Designing a minibinder against a TetR/AcrR family regulator

The target is a TetR/AcrR family transcriptional regulator from Bacillaceae: MSESTKKRIIDSALTLFKNKGFHEVSVRMIAKEAGVSNGGFYHHFQSKDELLYQINDFILTYVMETGKEVALKKESPVEKLEGMIRAFILAFDVYNLEISVMYRENHYLAPEYFEKIKEKRDEYQDYIYSIIKAGIKAGDIRSNTPLILNGMAIFGMINWTYQWYEKNRGITIDKIADVYIDFIMNALLTKKAKQNLRYEHLFLNDE

The starting design is a 73-residue minibinder: SKTFFERLADLSRDDDANSYILEYFYYMYLYQEYTGFYGPGTPENRKIIEEAEKAMEKLRPILLPKIEEYEAQ

Predicted starting complex, target first:
């Protein structure tokens, strides 16, 4: 399979989906935009629906694997959580168009692809919950708020970045990550953990 | 000028406000998931969306004075 041909097809589809919406975009339109035949498209993708699935699968795989890679290098659950969150936030800059299409068009996932993506989303969420649970057990994360509320609030805040973040419009994604980490850690950490010098670097300086 | 989100992030440094902000983003997550990935197609999902909207609307008048008080310091 040619990497450049598959990438051209994906990039063309992303642009068309963003500009026209999933339903208004045909395989013929994607193939024409990418400079390939309809047969060239079907060499790489079974359908427009599978292409949407592969976009989703790629992003979830990227976010999960980059986050896990960082988390595995950390010792404490709090630092593992920071790494997972930061990797997720940074993805909004690296894969801005892909994530935009994902959030706008996911409800069009065909049933079989929806189930595969749901399983992968659940796996990622369960990994995050396992880290939060370990932090509670270690005495670093508060136990007086429900585990699921904490996790969902984190995802809600990060996911909302899609609606207001514009690349090259003042605030950098790195600064956004610093602000989100500061907020999340202030909300989640015990008073004792906030005073632990090990975690000092997770918080913003007033400068 | 700062967006509403940026103002919430600033307010999050006030421990007294954090639980309200956390709850707001919890309902934001539900709203996003059920208007997006899960879709609004079933009565059950539409009820979740409506509950999330109502909860966020109830939290807004609690959060706005706290934001203003924090910014006045």
């Amino acid at each position: 399979m040619s990497e450049s041909t598959k990438k051209r097809i994906i990039d063309s589809a992303l642009t068309l989906f963003k500009n026209k919406g999933f339903h208004e975009v045909s395989v013929r339109m994607i193939a024409k935009e990418a400079g390939v035949s309809n047969g060239g498209f079907y060499h790489h993708f079974q359908s427009k629906d599978e292409l949407l699935y592969q976009i989703n699968d790629f992003i979830l795989t990227y976010v999960m694997e980059t986050g896990k890679e960082v988390a595995l290098k950390k010792e404490s659950p709090v630092e593992k959580l920071e790494g997972m969150i930061r990797a997720f936030i940074l993805a909004f800059d690296v894969y801005n168009l892909e994530i935009s299409v994902m959030y706008r068009e996911n409800h069009y996932l065909a049933p079989e692809y929806f189930e595969k993506i749901k399983e992968k989303r659940d796996e990622y969420q369960d990994y995050i919950y396992s880290i939060i649970k370990a932090g509670i057990k270690a005495g670093d994360i508060r136990s007086n708020t429900p585990l699921i509320l904490n996790g969902m609030a984190i995802f809600g805040m990060i996911n909302w970045t899609y609606q207001w973040y514009e690349k090259n419009r003042g605030i950098t994604i790195d600064k956004i990550a610093d602000v989100y980490i500061d907020f999340i850690m202030n909300a989640l950490l015990t008073k004792k953990a906030k005073q632990n010098l090990r975690y000092e670097h997770l918080f913003l300086n007033d400068e | 000028s700062k967006t509403f989100f940026e103002r919430l992030a600033d307010l999050s440094r006030d421990d007294d406000a954090n639980s309200y902000i956390l709850e707001y983003f919890y309902y934001m997550y539900l709203y996003q998931e059920y208007t997006g990935f899960y879709g609004p197609g079933t009565p059950e999902n539409r009820k979740i969306i409506e509950e999330a909207e109502k909860a966020m609307e109830k939290l807004r008048p609690i959060l706005l004075p706290k934001i203003e008080e924090y910014e006045a310091q």

All structures and outcomes here reflect how a prediction model sees the interface, and none comes from an experiment.

What happens with E23K, which reverses a charge on the binder's second helix, where Glu23 makes no lasting contact with the target? The variant scores about level with the starting design, which remains the working design. Lys23 finds no partner either, so the charge here probably matters little.

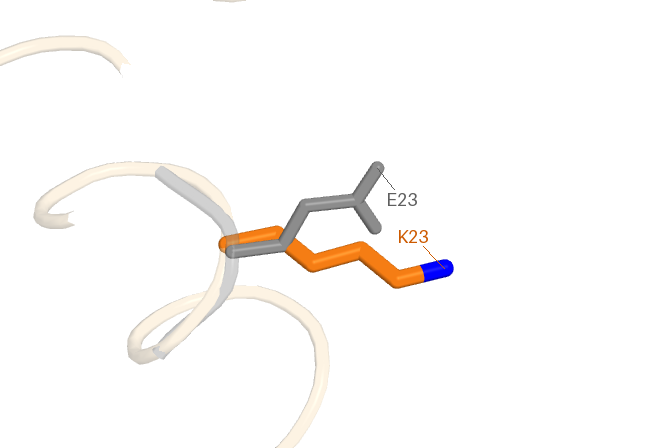
E23K, with the old side chain in gray and the new one in orange; target residues, blue in these close-ups, are too distant to appear. Throughout, dashed lines are the polar contacts of just the one model drawn; the description keeps to bonds found in a majority of the models.

How does R13Y/F37Y fare? Arg13, on the binder's first helix, forms a salt bridge with target Asp182, while Phe37, on the second, nestles among target Asn106, Leu109, Phe114, Ile117, Lys118 and Arg121. The variant is a far poorer predicted binder and is dropped. The model can no longer place it reliably on the target. Losing the salt bridge could be responsible, as could pushing a hydroxyl into a snug site, but the paired changes cannot be separated.

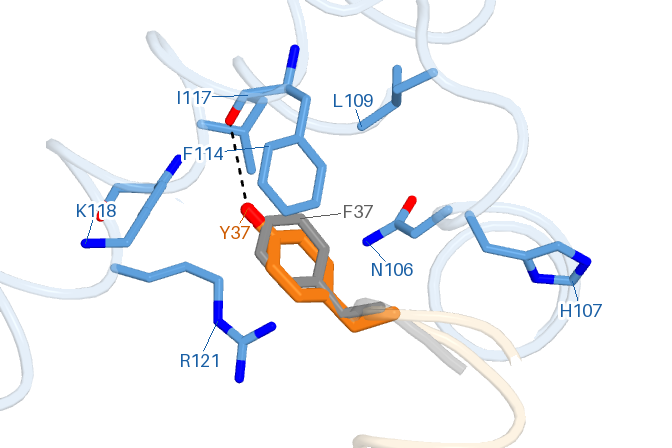
F37Y beside target Asn106, His107, Leu109, Phe114, Ile117, Lys118 and Arg121.

What about S19P, early in the binder's second helix, where Ser19 has no steady partner on the target? This change is predicted to boost binding, and the variant becomes the working design. Pro19 rests against Thr145 in a target loop. Proline often disrupts helices but is easier to accommodate near their beginning, and here its ring seems to supply a useful nonpolar contact.

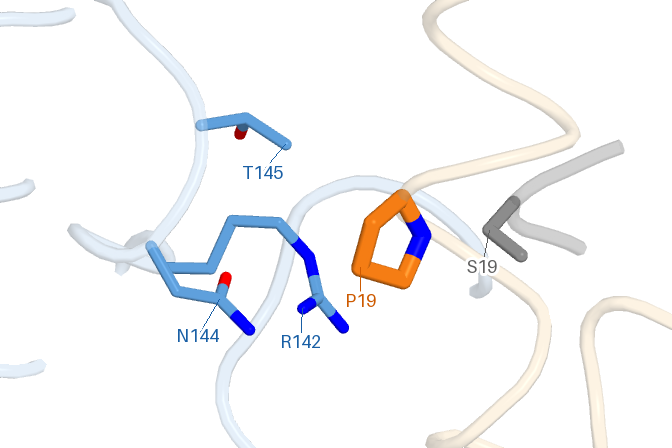
S19P near target Arg142, Asn144 and Thr145.

What does proline do in F37P, replacing the binder ring that lies against target Asn106, Phe114, Ile117, Lys118 and Arg121? The calculation strongly disfavors it, so Phe37 stays. No dependable binding arrangement emerges. Proline is probably too small to fill the space, and it may also distort this end of the helix.

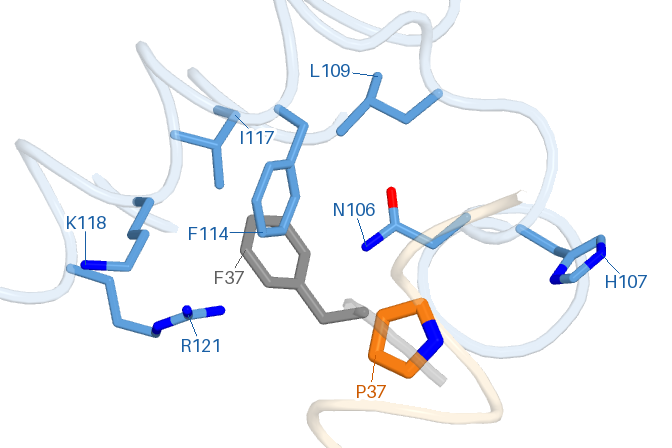
F37P among target Asn106, His107, Leu109, Phe114, Ile117, Lys118 and Arg121.

Does Y20F matter, taking the hydroxyl from a second-helix tyrosine that has no regular contact with the target? The prediction is essentially unchanged, and the working design keeps Tyr20. Phe20 also stays clear of the target, which may be why the hydroxyl makes little difference.

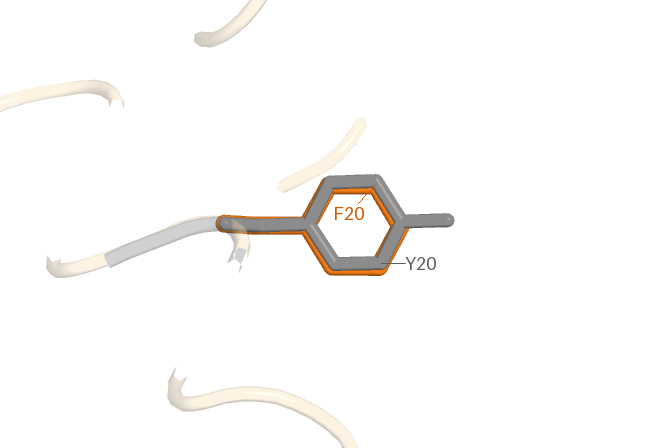
Y20F, with no target residue near enough to show.

How does the model respond to N18H? The binder's Asn18, early in the second helix, hydrogen-bonds to the backbone of target Asn186 and touches Ala187. The variant scores below the working design and is set aside. His18 still touches Ala187 but hydrogen-bonds to target Arg142 instead. Elsewhere, binder Leu22 loses contact with target Ala187, and binder Gln32 loses its hydrogen bond to target Asn159. The compact amide appears to fit in a way that the ring cannot reproduce.

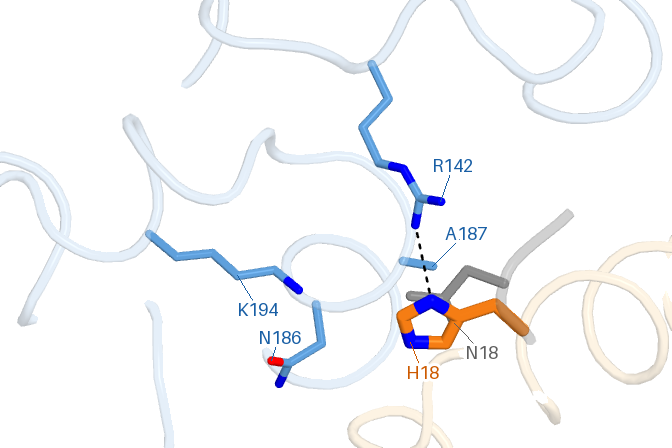
N18H with target Arg142, Asn186, Ala187 and Lys194.

What comes of E23K/M28F, both on the binder's second helix? In the working design, Glu23 now touches target Leu149, while Met28 only grazes target Gly156 and Trp160. The pair leaves predicted binding about where it was, and neither change is kept. Lys23 retains the Leu149 contact, and Phe28 settles against Gly156 and Trp160. Binder Phe25 gains contact with those same residues, as does binder Gln32 with target Asn159. The added contacts bring no clear benefit, for reasons the structure leaves open.

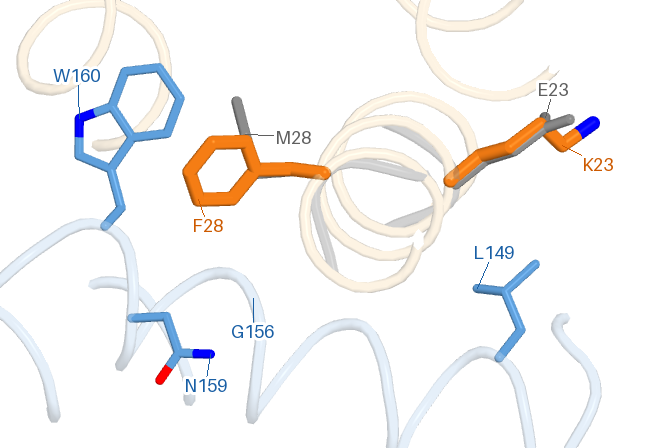
E23K/M28F with target Leu149, Gly156, Asn159 and Trp160.

And N18Y, which puts a larger ring in place of the binder asparagine that engages target Asn186 and Ala187? By the model, this variant is much less likely to bind, so Asn18 remains. Tyr18 touches Ala187, and both leans on and hydrogen-bonds to target Arg142. The bond to the Asn186 backbone is gone, as is the salt bridge from binder Asp15 to Arg142. New contacts farther away, including a hydrogen bond from the backbone of binder Gly36 to target His107, do not compensate. As with histidine, a ring seems to trade a well-placed backbone bond for a less useful one.

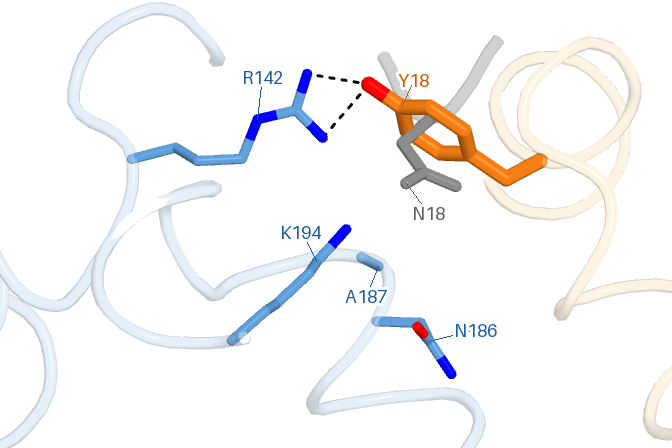
N18Y with target Arg142, Asn186, Ala187 and Lys194.

What is the effect of Y26F, midway along the binder's second helix, where Tyr26 lies against target Leu149 and Met152? It is predicted to diminish binding and is not adopted. Phe26 touches the same residues, so the local contacts do not explain the drop. However, binder Asp15 loses its salt bridge to target Arg142 and binder Gln32 its hydrogen bond to target Asn159, suggesting a subtle shift in how the helix sits.

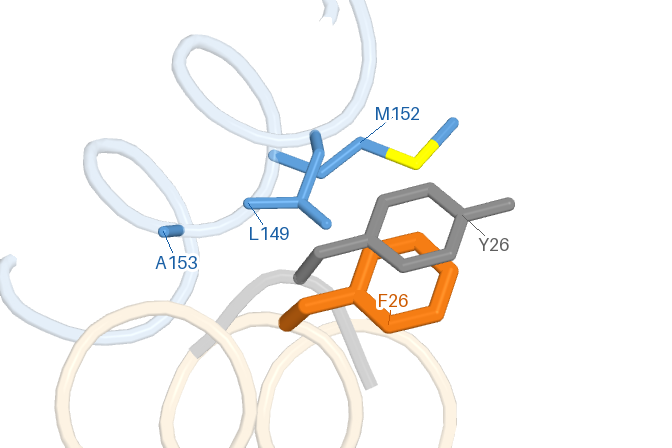
Y26F beside target Leu149, Met152 and Ala153.

How does F37E turn out, given that the binder's Phe37 touches target Lys118 and Arg121 as well as Asn106, Phe114 and Ile117? It scores far below the working design and is discarded. The model again finds no convincing placement. Glutamate might seem a good partner for lysine and arginine, but their long stems are nonpolar. Together with Phe114 and Ile117, they probably form a site better suited to a hydrophobic ring than to a charge.

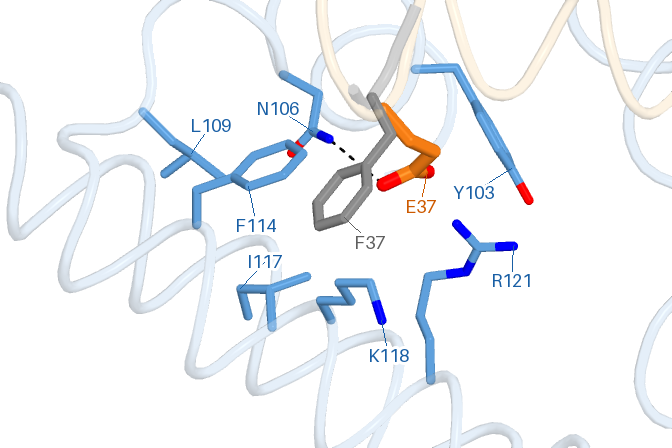
F37E among target Tyr103, Asn106, Leu109, Phe114, Ile117, Lys118 and Arg121.

What does the combination Y20F/M28F do? The binder's Tyr20 has no steady target contact, and Met28 only brushes target Gly156 and Trp160. The variant is a better predicted binder and becomes the working design, carrying both changes. Phe20 remains out of contact, Phe28 lies against Gly156 and Trp160, and binder Gln32 gains contact with target Asn159. A flat ring plausibly suits the room left by glycine beside a tryptophan. Still, M28F is never tested alone and gives no clear gain alongside E23K, so the credit belongs to the pair.

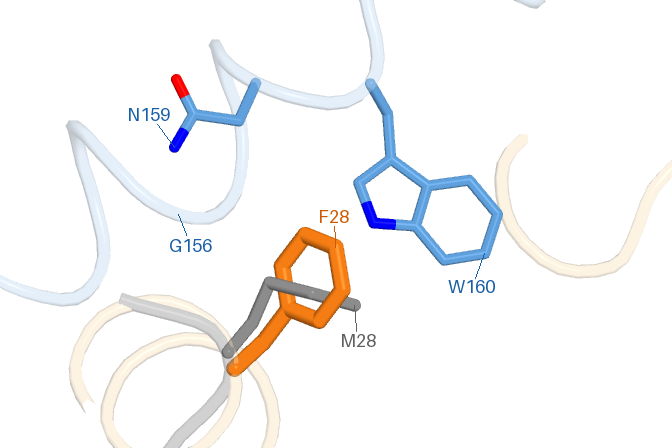
M28F with target Gly156, Asn159 and Trp160.

How does E23K behave in this new setting, where the binder's Glu23 touches target Leu149? The calculation has no real preference, and Glu23 stays. Lys23 makes only glancing contact with Leu149, so that interaction probably contributes little.

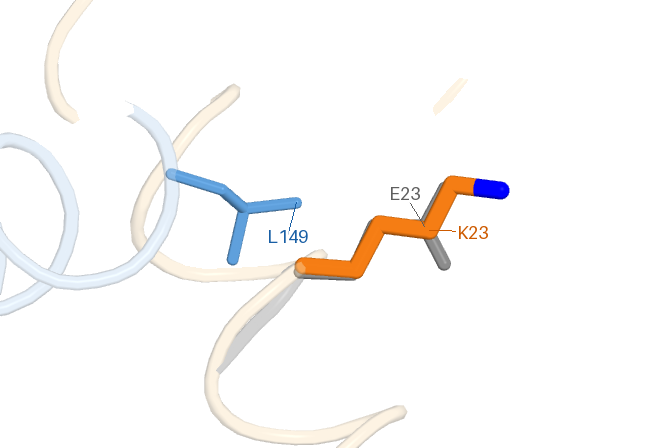
E23K next to target Leu149.

What about E6Y, on the binder's first helix, where Glu6 rests against target Trp164? The variant scores roughly even with the working design and is not carried forward. Tyr6 touches target Val179 instead, apparently exchanging one modest contact for another.

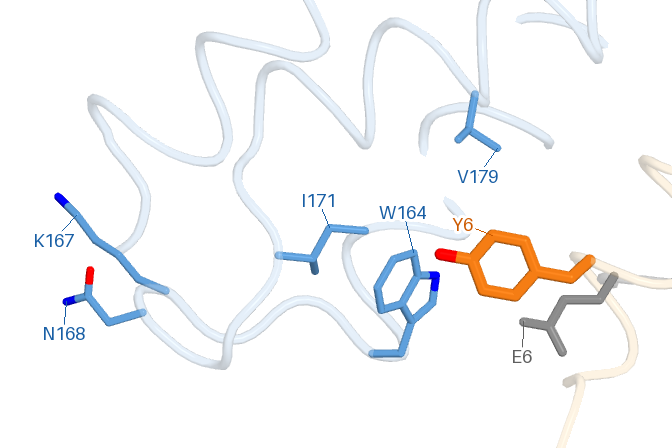
E6Y near target Trp164, Lys167, Asn168, Ile171 and Val179.

What follows from Y38R, at the far end of the binder's second helix, where Tyr38 lies against target Phe114? Predicted binding falls sharply, so Tyr38 is retained. Arg38 gives up the aromatic contact and brings a positive charge close to target Lys118, which likely repels it. Binder Arg13 gains a salt bridge to target Asp206, but binder Asp15 loses its bridge to target Arg142, and binder Pro19 and Leu22 part from target Thr145.

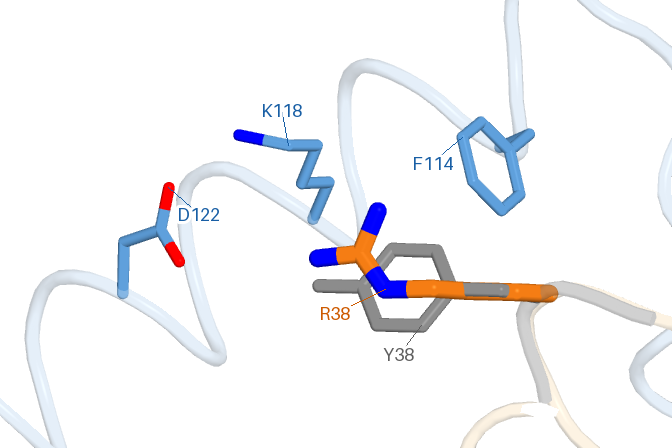
Y38R with target Phe114, Lys118 and Asp122.

Does anything change with D16N, near the start of the binder's second helix, where Asp16 has no lasting target contact? The calculation favors this variant, and it becomes the working design. Asn16 has no steady partner either, so contacts do not account for the gain. Removing a negative charge next to the binder's Asp14 and Asp15 might ease local repulsion.

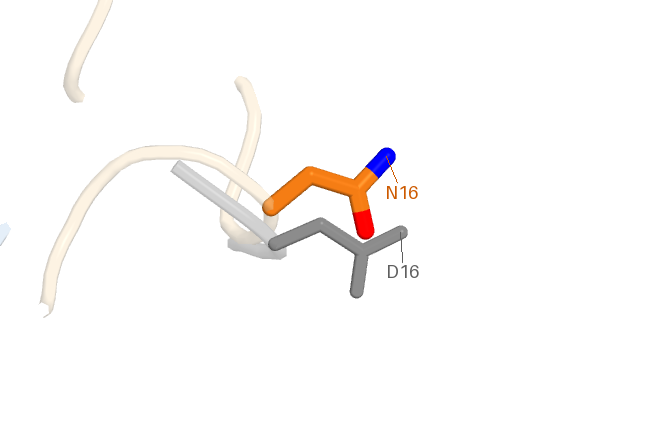
D16N, with no target residue close enough to appear.

The best design overall carries D16N/S19P/Y20F/M28F. It is a far better predicted binder than the starting design, and the model is confident about its interface.

Its sequence is: SKTFFERLADLSRDDNANPFILEYFYYFYLYQEYTGFYGPGTPENRKIIEEAEKAMEKLRPILLPKIEEYEAQ

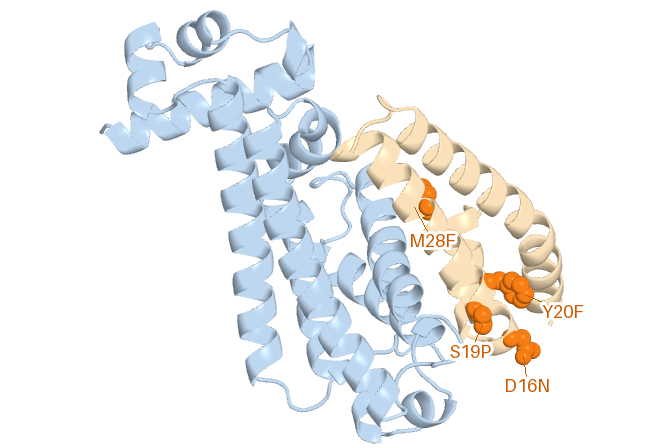
The final complex, with the target in pale blue, the binder in pale orange and the side chains that differ from the start as orange spheres.

Against this target, the predictions favor a long helix with a largely aromatic face. Binder Leu22, Phe25, Tyr26, Phe28 and Tyr29 cover the target surface running from Leu149 to Trp160, with tyrosine preferred over phenylalanine at 26. At one end, the model favors Phe37 and Tyr38 against target Phe114 and Lys118. At the other, it favors a compact Asn18 bonded to the backbone of target Asn186, Pro19 against target Thr145, and asparagine over aspartate at 16.

Other modelled contacts are not tested individually. Binder Phe5 and Ile21 meet target Phe183, and salt bridges join binder Arg13, Asp15 and Glu33 to target Asp182, Arg142 and Arg121, respectively. Binder positions 6 and 23 tolerate the substitutions tried. The predictions argue against proline or glutamate at 37, arginine at 38 beside target Lys118, and bulky rings at 18.